# Side-chain edits to a minibinder against a restriction endonuclease S subunit

The target was a bacterial restriction endonuclease subunit S, possibly a single domain of it. Its binding site spanned several strands, a short helical stretch and adjoining loops.

Target sequence: MVLDTSSRLGNIGDWGAGATPSRQHPEYYGGDILWLKTGDLNDSVIQDTSEKITKAGVANSSVKVNQPGNILIAMYGATIGKLGIVGKTLVTNQACCGCTL

Starting binder, 94 residues: QILLAILLLPNIKIAASKSAKVATDFVKKNGKGSPPKKKKIIKELLAMAPPEKKSFFKKPASDDDDDDDEASLVNKIQKKMFALELLDSEIPIP

Computed backbone of the complex, before any changes:
């Protein structure tokens, strides 16, 4: 018996962390773009988030866009290791890692 | 996608448990020193990352730290160790 049907998780898709737009610019926050923090990772499919950001927030930060079906994982903080599946297009903070397969 | 998420759960739980323990143990052994010693410890940890994965830890000057992203040594080490443990782990592929 040979166990040769495995892959390293780093190689199964396109992994990337999100970002936090500058808090010194309140105009980057609010709006309609879902911005997920690790506290939002407590169900299987994500349809909404506790905070949102504006188009200016996206344009002036290094957030990663996650499409429906992407897998999200919390990399640190109180909810480390929790996951979610993207239900609606969203971006995340830097503590969340998204995987596009 | 749901099937893949289920397959990931064991690896995620292991990575979370190991990274949390490594981060707290590392800080207890090495992080009680002055601020320059803490910076050296973080630099050494970041140097262990594979080159193709170092982009996880880059932060453009325009970005801030998150509110739930406590700017503590433990969180920085957790992120590093979690990413290494998770991304180097293996998962069966159908």
């Amino acid at each position: 018996m040979v166990l040769d049907t495995s892959s390293r998780l780093g190689n199964i898709g396109d992994w990337g962390a999100g970002a936090t737009p500058s808090r010194q610019h309140p105009e980057y926050y609010g709006g309609d773009i879902l911005w997920l923090k690790t506290g939002d990772l407590n169900d299987s499919v994500i349809q909404d988030t506790s905070e949102k950001i504006t188009k200016a927030g996206v344009a002036n930060s290094s957030v990663k866009v996650n499409q429906p079906g992407n897998i999200l994982i919390a990399m640190y903080g109180a909810t480390i290791g929790k996951l979610g599946i993207v239900g609606k297009t969203l971006v995340t903070n830097q503590a969340c890692c998204g995987c596009t397969l | 996608q749901i099937l893949l998420a289920i397959l990931l759960l064991p690896n995620i739980k292991i990575a979370a448990s190991k990274s949390a323990k490594v981060a707290t143990d590392f800080v207890k052994k090495n992080g009680k020193g002055s601020p320059p010693k803490k910076k050296k410890i973080i630099k050494e940890l970041l140097a262990m990352a594979p080159p193709e994965k170092k982009s996880f830890f880059k932060k453009p000057a325009s970005d801030d730290d998150d509110d739930d992203d406590e700017a503590s040594l433990v969180n920085k080490i957790q992120k590093k160790m979690f990413a290494l443990e998770l991304l180097d782990s293996e998962i069966p592929i159908p």

All structures and outcomes here were computed, and none was measured. Each mutant was built on the best design so far, called the reference, and compared with it. Residues are the binder's unless marked as the target's.

## I12P/D63N

Predicted engagement of the target by I12P/D63N waned, and no reliable pose emerged. In the reference, I12 lay against target I73 and G81, while D63 hydrogen-bonded to target S62. Proline may have disrupted helix 1, although neither edit was tested alone.

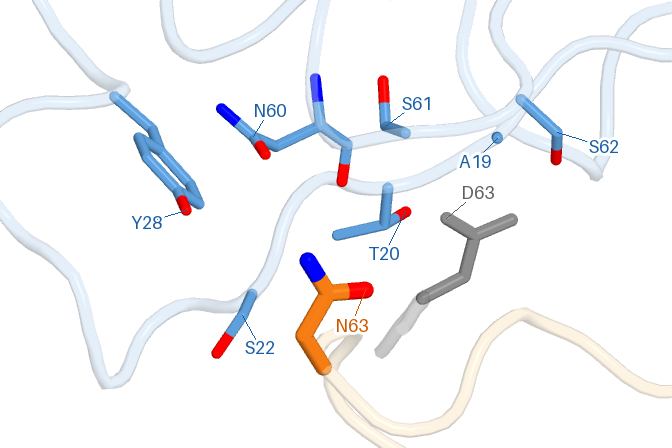
D63N overlaid on the reference pose near target S61 and S62, with the old side chain gray, the new one orange and target residues blue. In every panel, a dashed line is a polar contact in that particular model; some don't hold up in repeat predictions, and the text doesn't count them.

## I2L/D64R/L86N

Judged against the reference, I2L/D64R/L86N conferred diminished predicted binding, leaving the pose uncertain. I2 had only grazed target I85. Arginine reversed the charge of D64 near target R23, and asparagine put a polar group where L86 had met target L9 and W15. Either could have been costly.

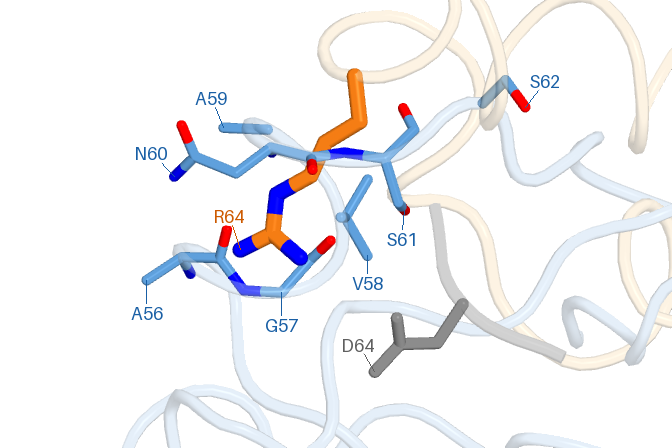
D64R overlaid on the reference pose near target N60, S61 and S62.

## L8T/I12T/K53Q

L8T/I12T/K53Q was predicted to make a poorer binder, which could not be placed with confidence. K53 had scarcely reached target G10, but L8 had covered target L9 and I71. Threonines at 8 and 12 probably weakened both helix 1 and its nonpolar face.

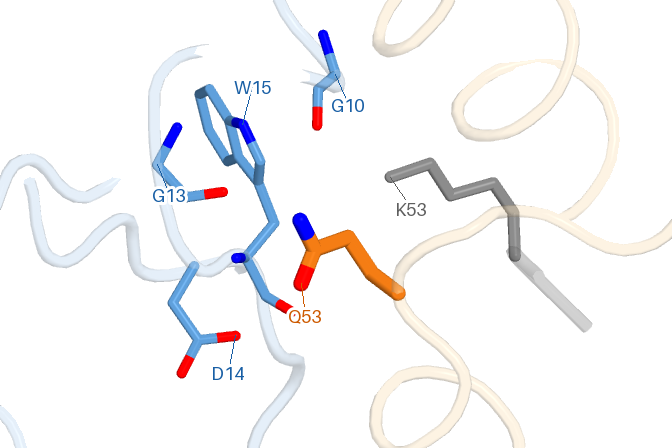
K53Q overlaid on the reference pose near target G10, D14 and W15.

## D69S

Modelled engagement persisted essentially unchanged with D69S, which was not retained. Neither side chain at this loop position touched the target consistently. Nearby D65 gained contacts with target A19, T20 and Q94, without evident benefit.

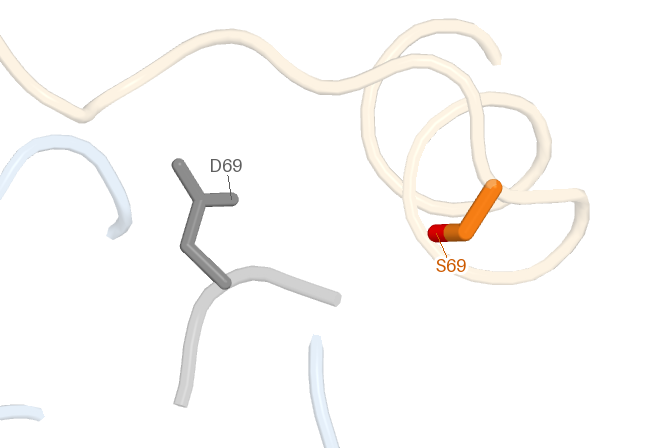
D69S, with the old binder overlaid on the new pose and no target residue close enough to draw.

## I6R

I6R conferred improved predicted binding and became the reference. Neither isoleucine nor arginine made lasting target contact from this helix 1 position, and L4 lost its contact with target I12. The contacts therefore did not explain the gain.

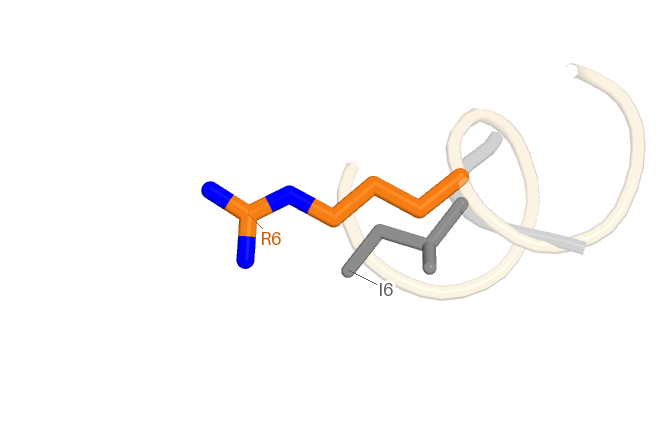
I6R, with no target residue close enough to draw.

## I12T/A16T

I12T/A16T was expected to leave a far poorer binder and gave no dependable pose. I12 had rested on target I73, G81 and L83, and A16 on target I80. Threonine, partly polar and a weak helix former, may have suited neither position.

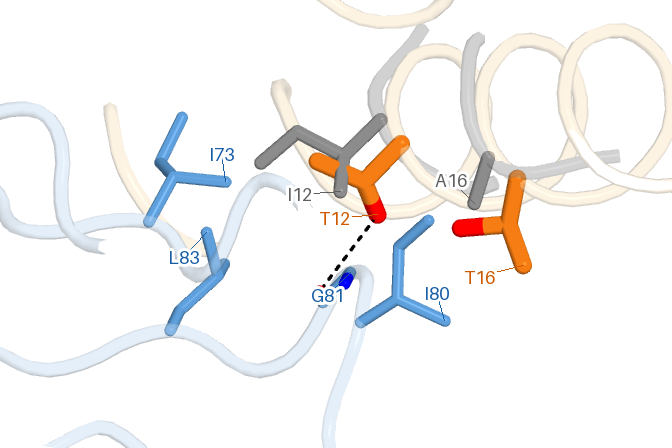
I12T and A16T beside target I73, I80, G81 and L83.

## Q1I/F82Y

Computed engagement by Q1I/F82Y fell sharply, and the pose became unreliable. Q1 had touched target G69, while F82 in helix 4 sat against target I73, M75 and I80. Burying a tyrosine hydroxyl among these nonpolar residues was a plausible cause, though not an isolated one.

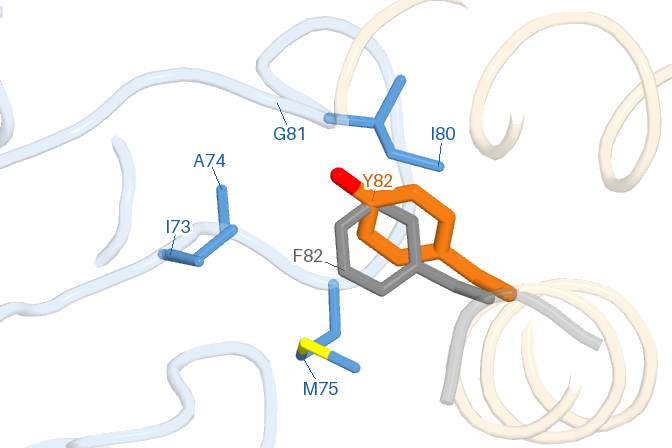
F82Y beside target I73, M75 and I80.

## L9E/I12M/F56W

L9E/I12M/F56W greatly diminished predicted binding, with no credible placement. Glutamate brought charge to the contact between L9 and target L83, and methionine replaced the branched I12. Tryptophan may also have crowded the site F56 had filled against target W15, G16, M75 and C97.

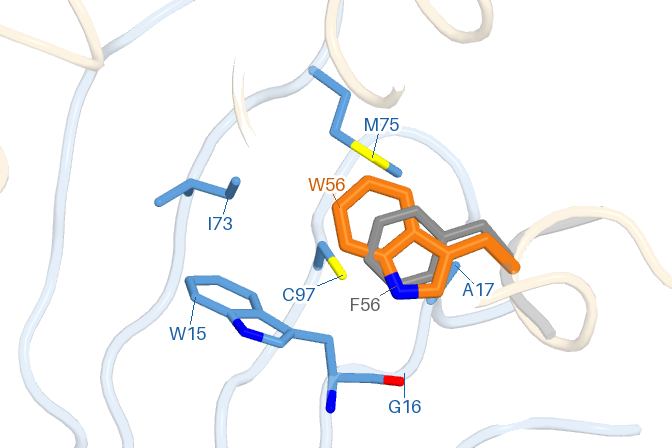
F56W beside target W15, G16, M75 and C97.

## L9F/K79H

L9F/K79H was predicted to yield a poorer binder. F9 extended beyond target L83 to D43 and I85. H79 stayed against target M75 and Y76, but exchanged lysine's hydrogen bond to the target Q94 backbone for one to the M75 backbone.

The pose shifted: K13 gained a salt bridge with target D43, while A16 left target I80 and Q78 left target Y76. The new contacts apparently did not repay the displacement.

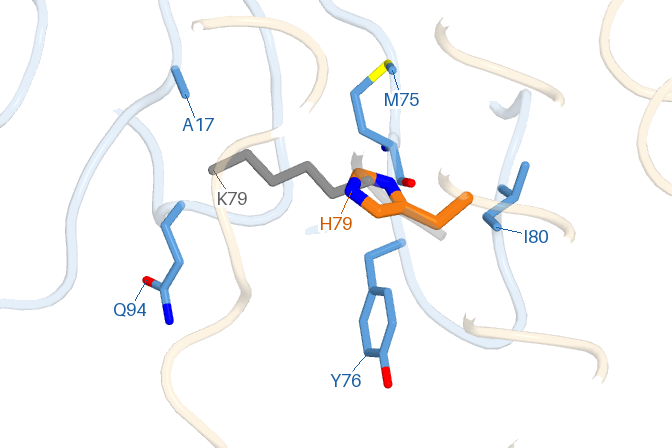
K79H beside target M75, Y76 and Q94.

## A5Y/I12F/L86R

Predicted engagement waned severely with A5Y/I12F/L86R, and no trustworthy pose remained. Large rings replaced I12 and also A5, which had lightly brushed target I71, L83 and I85. Crowding along helix 1, or arginine's charge against target L9 and W15, could account for the loss.

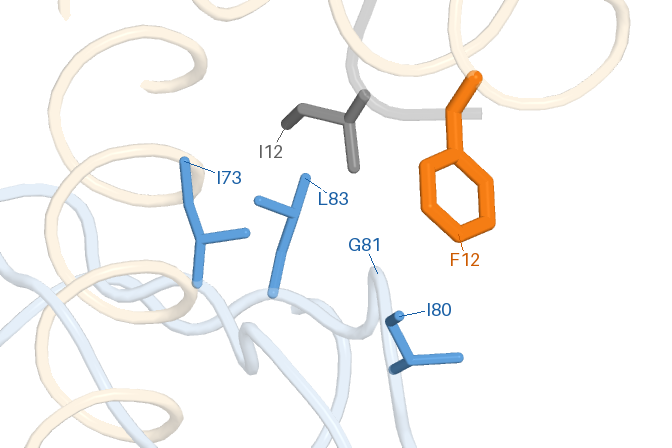
I12F overlaid on the reference pose near target I73, G81 and L83.

## I12Y/E52G/D64K

Against the reference, I12Y/E52G/D64K conferred much weaker modelled binding and an unresolved pose. E52 had no persistent target contact. Likelier causes were tyrosine's bulk at 12 and the positive charge at 64, where aspartate had hydrogen-bonded to the backbone of target T20 and R23.

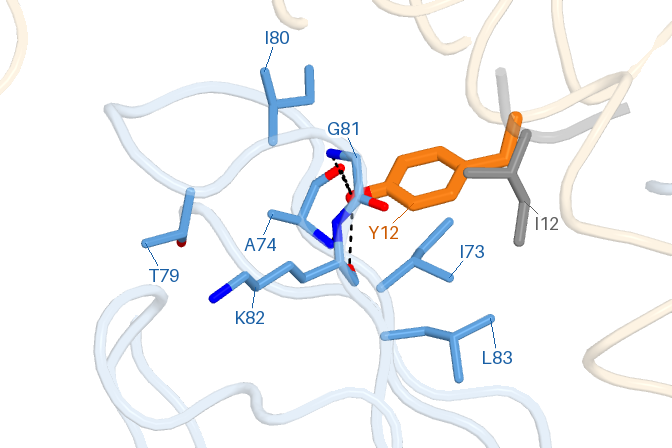
I12Y beside target I73, G81 and L83.

## D64K/L86V/I91H

D64K/L86V/I91H was expected to make a much poorer binder, without a convincing pose. Besides reversing the charge at 64, it shortened the side chain facing target L9 and W15. It also made position 91 more polar, where isoleucine had paired with the target S7 backbone and touched target L9 and I12. These effects could not be separated.

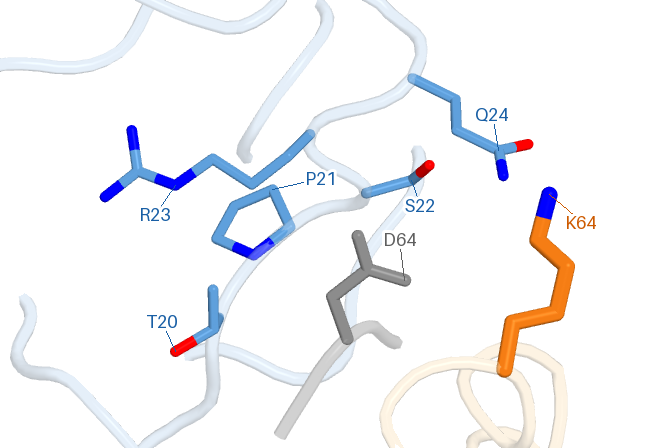
D64K overlaid on the reference pose near target T20, S22 and R23.

## L86F/S89T/E90T

Predicted engagement intensified markedly with L86F/S89T/E90T, which became the reference. F86 kept leucine's contacts with target L9 and W15 and also reached target I73. T89 preserved the backbone hydrogen bond to target L9. T90 lay against target S6 and S7, giving up glutamate's hydrogen bond to S6 and its contact with target R8.

The ring may have filled the nonpolar patch more completely, while the threonines, which favor extended backbones, may have steadied the strand pairing. Helix 1 also adjusted, bringing R6 and L9 onto target I85. No single edit could be credited.

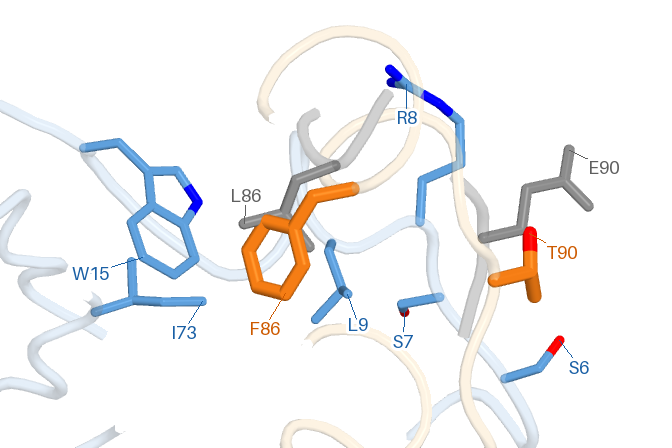
L86F and E90T beside target S6, S7, R8, L9, W15 and I73.

## L9M/K79N/F82Y

L9M/K79N/F82Y conferred greatly diminished predicted binding. M9 retained target L83 and I85 and added target G84. However, N79 kept target Y76 but lost M75, and Y82 lost target I73 and G81. Poorer coverage by helix 4 was a likely explanation, consistent with the earlier mutant containing F82Y.

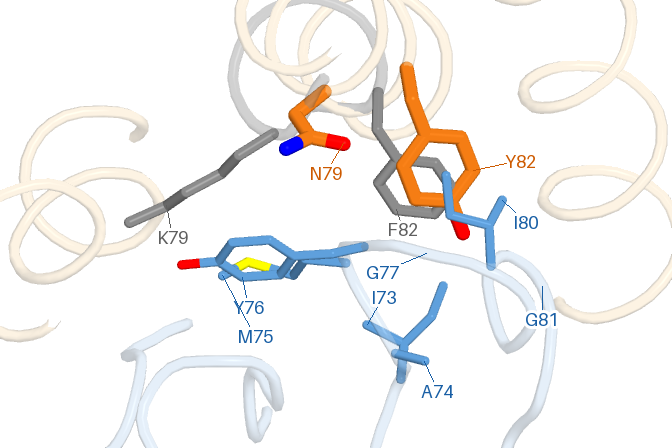
K79N and F82Y beside target I73, M75, Y76, I80 and G81.

## D65V/K79F

D65V/K79F was predicted to give a better binder and became the reference. V65 gave up aspartate's contacts with target A19, T20 and Q94. F79 kept lysine's contacts with target M75 and Y76 and added target A17 and C97, suggesting that a nonpolar ring suited this surface. Elsewhere, F56 gained contact with target G16.

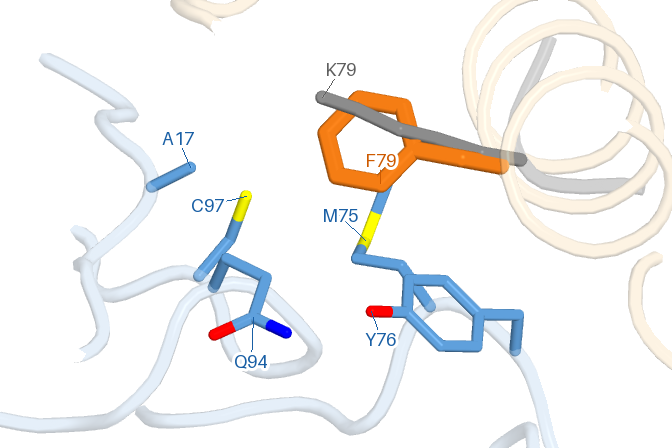
K79F beside target A17, M75, Y76 and C97.

## F79K

Modelled engagement waned with the reversion F79K, so phenylalanine was kept. Lysine touched target M75 and Y76 but not A17 or C97, and F56 lost target G16. New hydrogen bonds from S55 and D64 evidently did not compensate. Because V65 remained, this mutant isolated the benefit of F79.

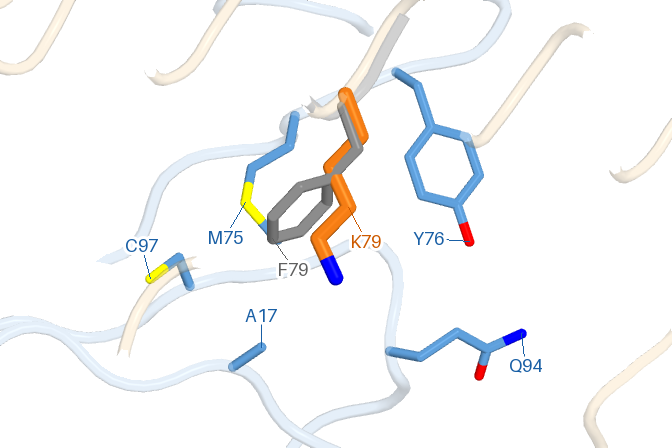
F79K beside target A17, M75, Y76 and C97.

## The resulting design

The best design carried I6R/D65V/K79F/L86F/S89T/E90T. It was predicted to bind far better than the starting binder, with a confidently modelled interface.

Final sequence: QILLARLLLPNIKIAASKSAKVATDFVKKNGKGSPPKKKKIIKELLAMAPPEKKSFFKKPASDDVDDDDEASLVNKIQFKMFALEFLDTTIPIP

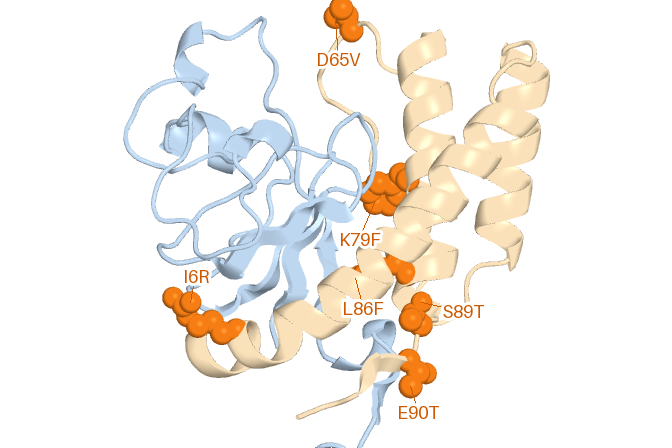
The final complex, with the target pale blue, the binder pale orange and side chains differing from the start as orange spheres.

## What this target wants from a binder

The predictions favored phenylalanines at binder positions 56, 79, 82 and 86, covering the largely nonpolar surface around target W15, I73, M75, Y76 and C97. Of these, only F79 was tested alone. They also favored aliphatic L8, L9 and I12 against target L9, I71, L83 and I85, with small alanines at 5 and 16. Binder residues 87 to 93 paired through their backbone with target T5 to G10, with threonine well suited at 89 and 90 and D88 forming a salt bridge to target R8. Arginine at 6 helped for reasons the contacts left unclear.

The predictions disfavored mutants that replaced I12 or L9, put tyrosine at 82 or tryptophan at 56, made 86 smaller or polar, or placed positive charge at 64. Each of these changes came with other edits, so they mark risks without proving individual effects.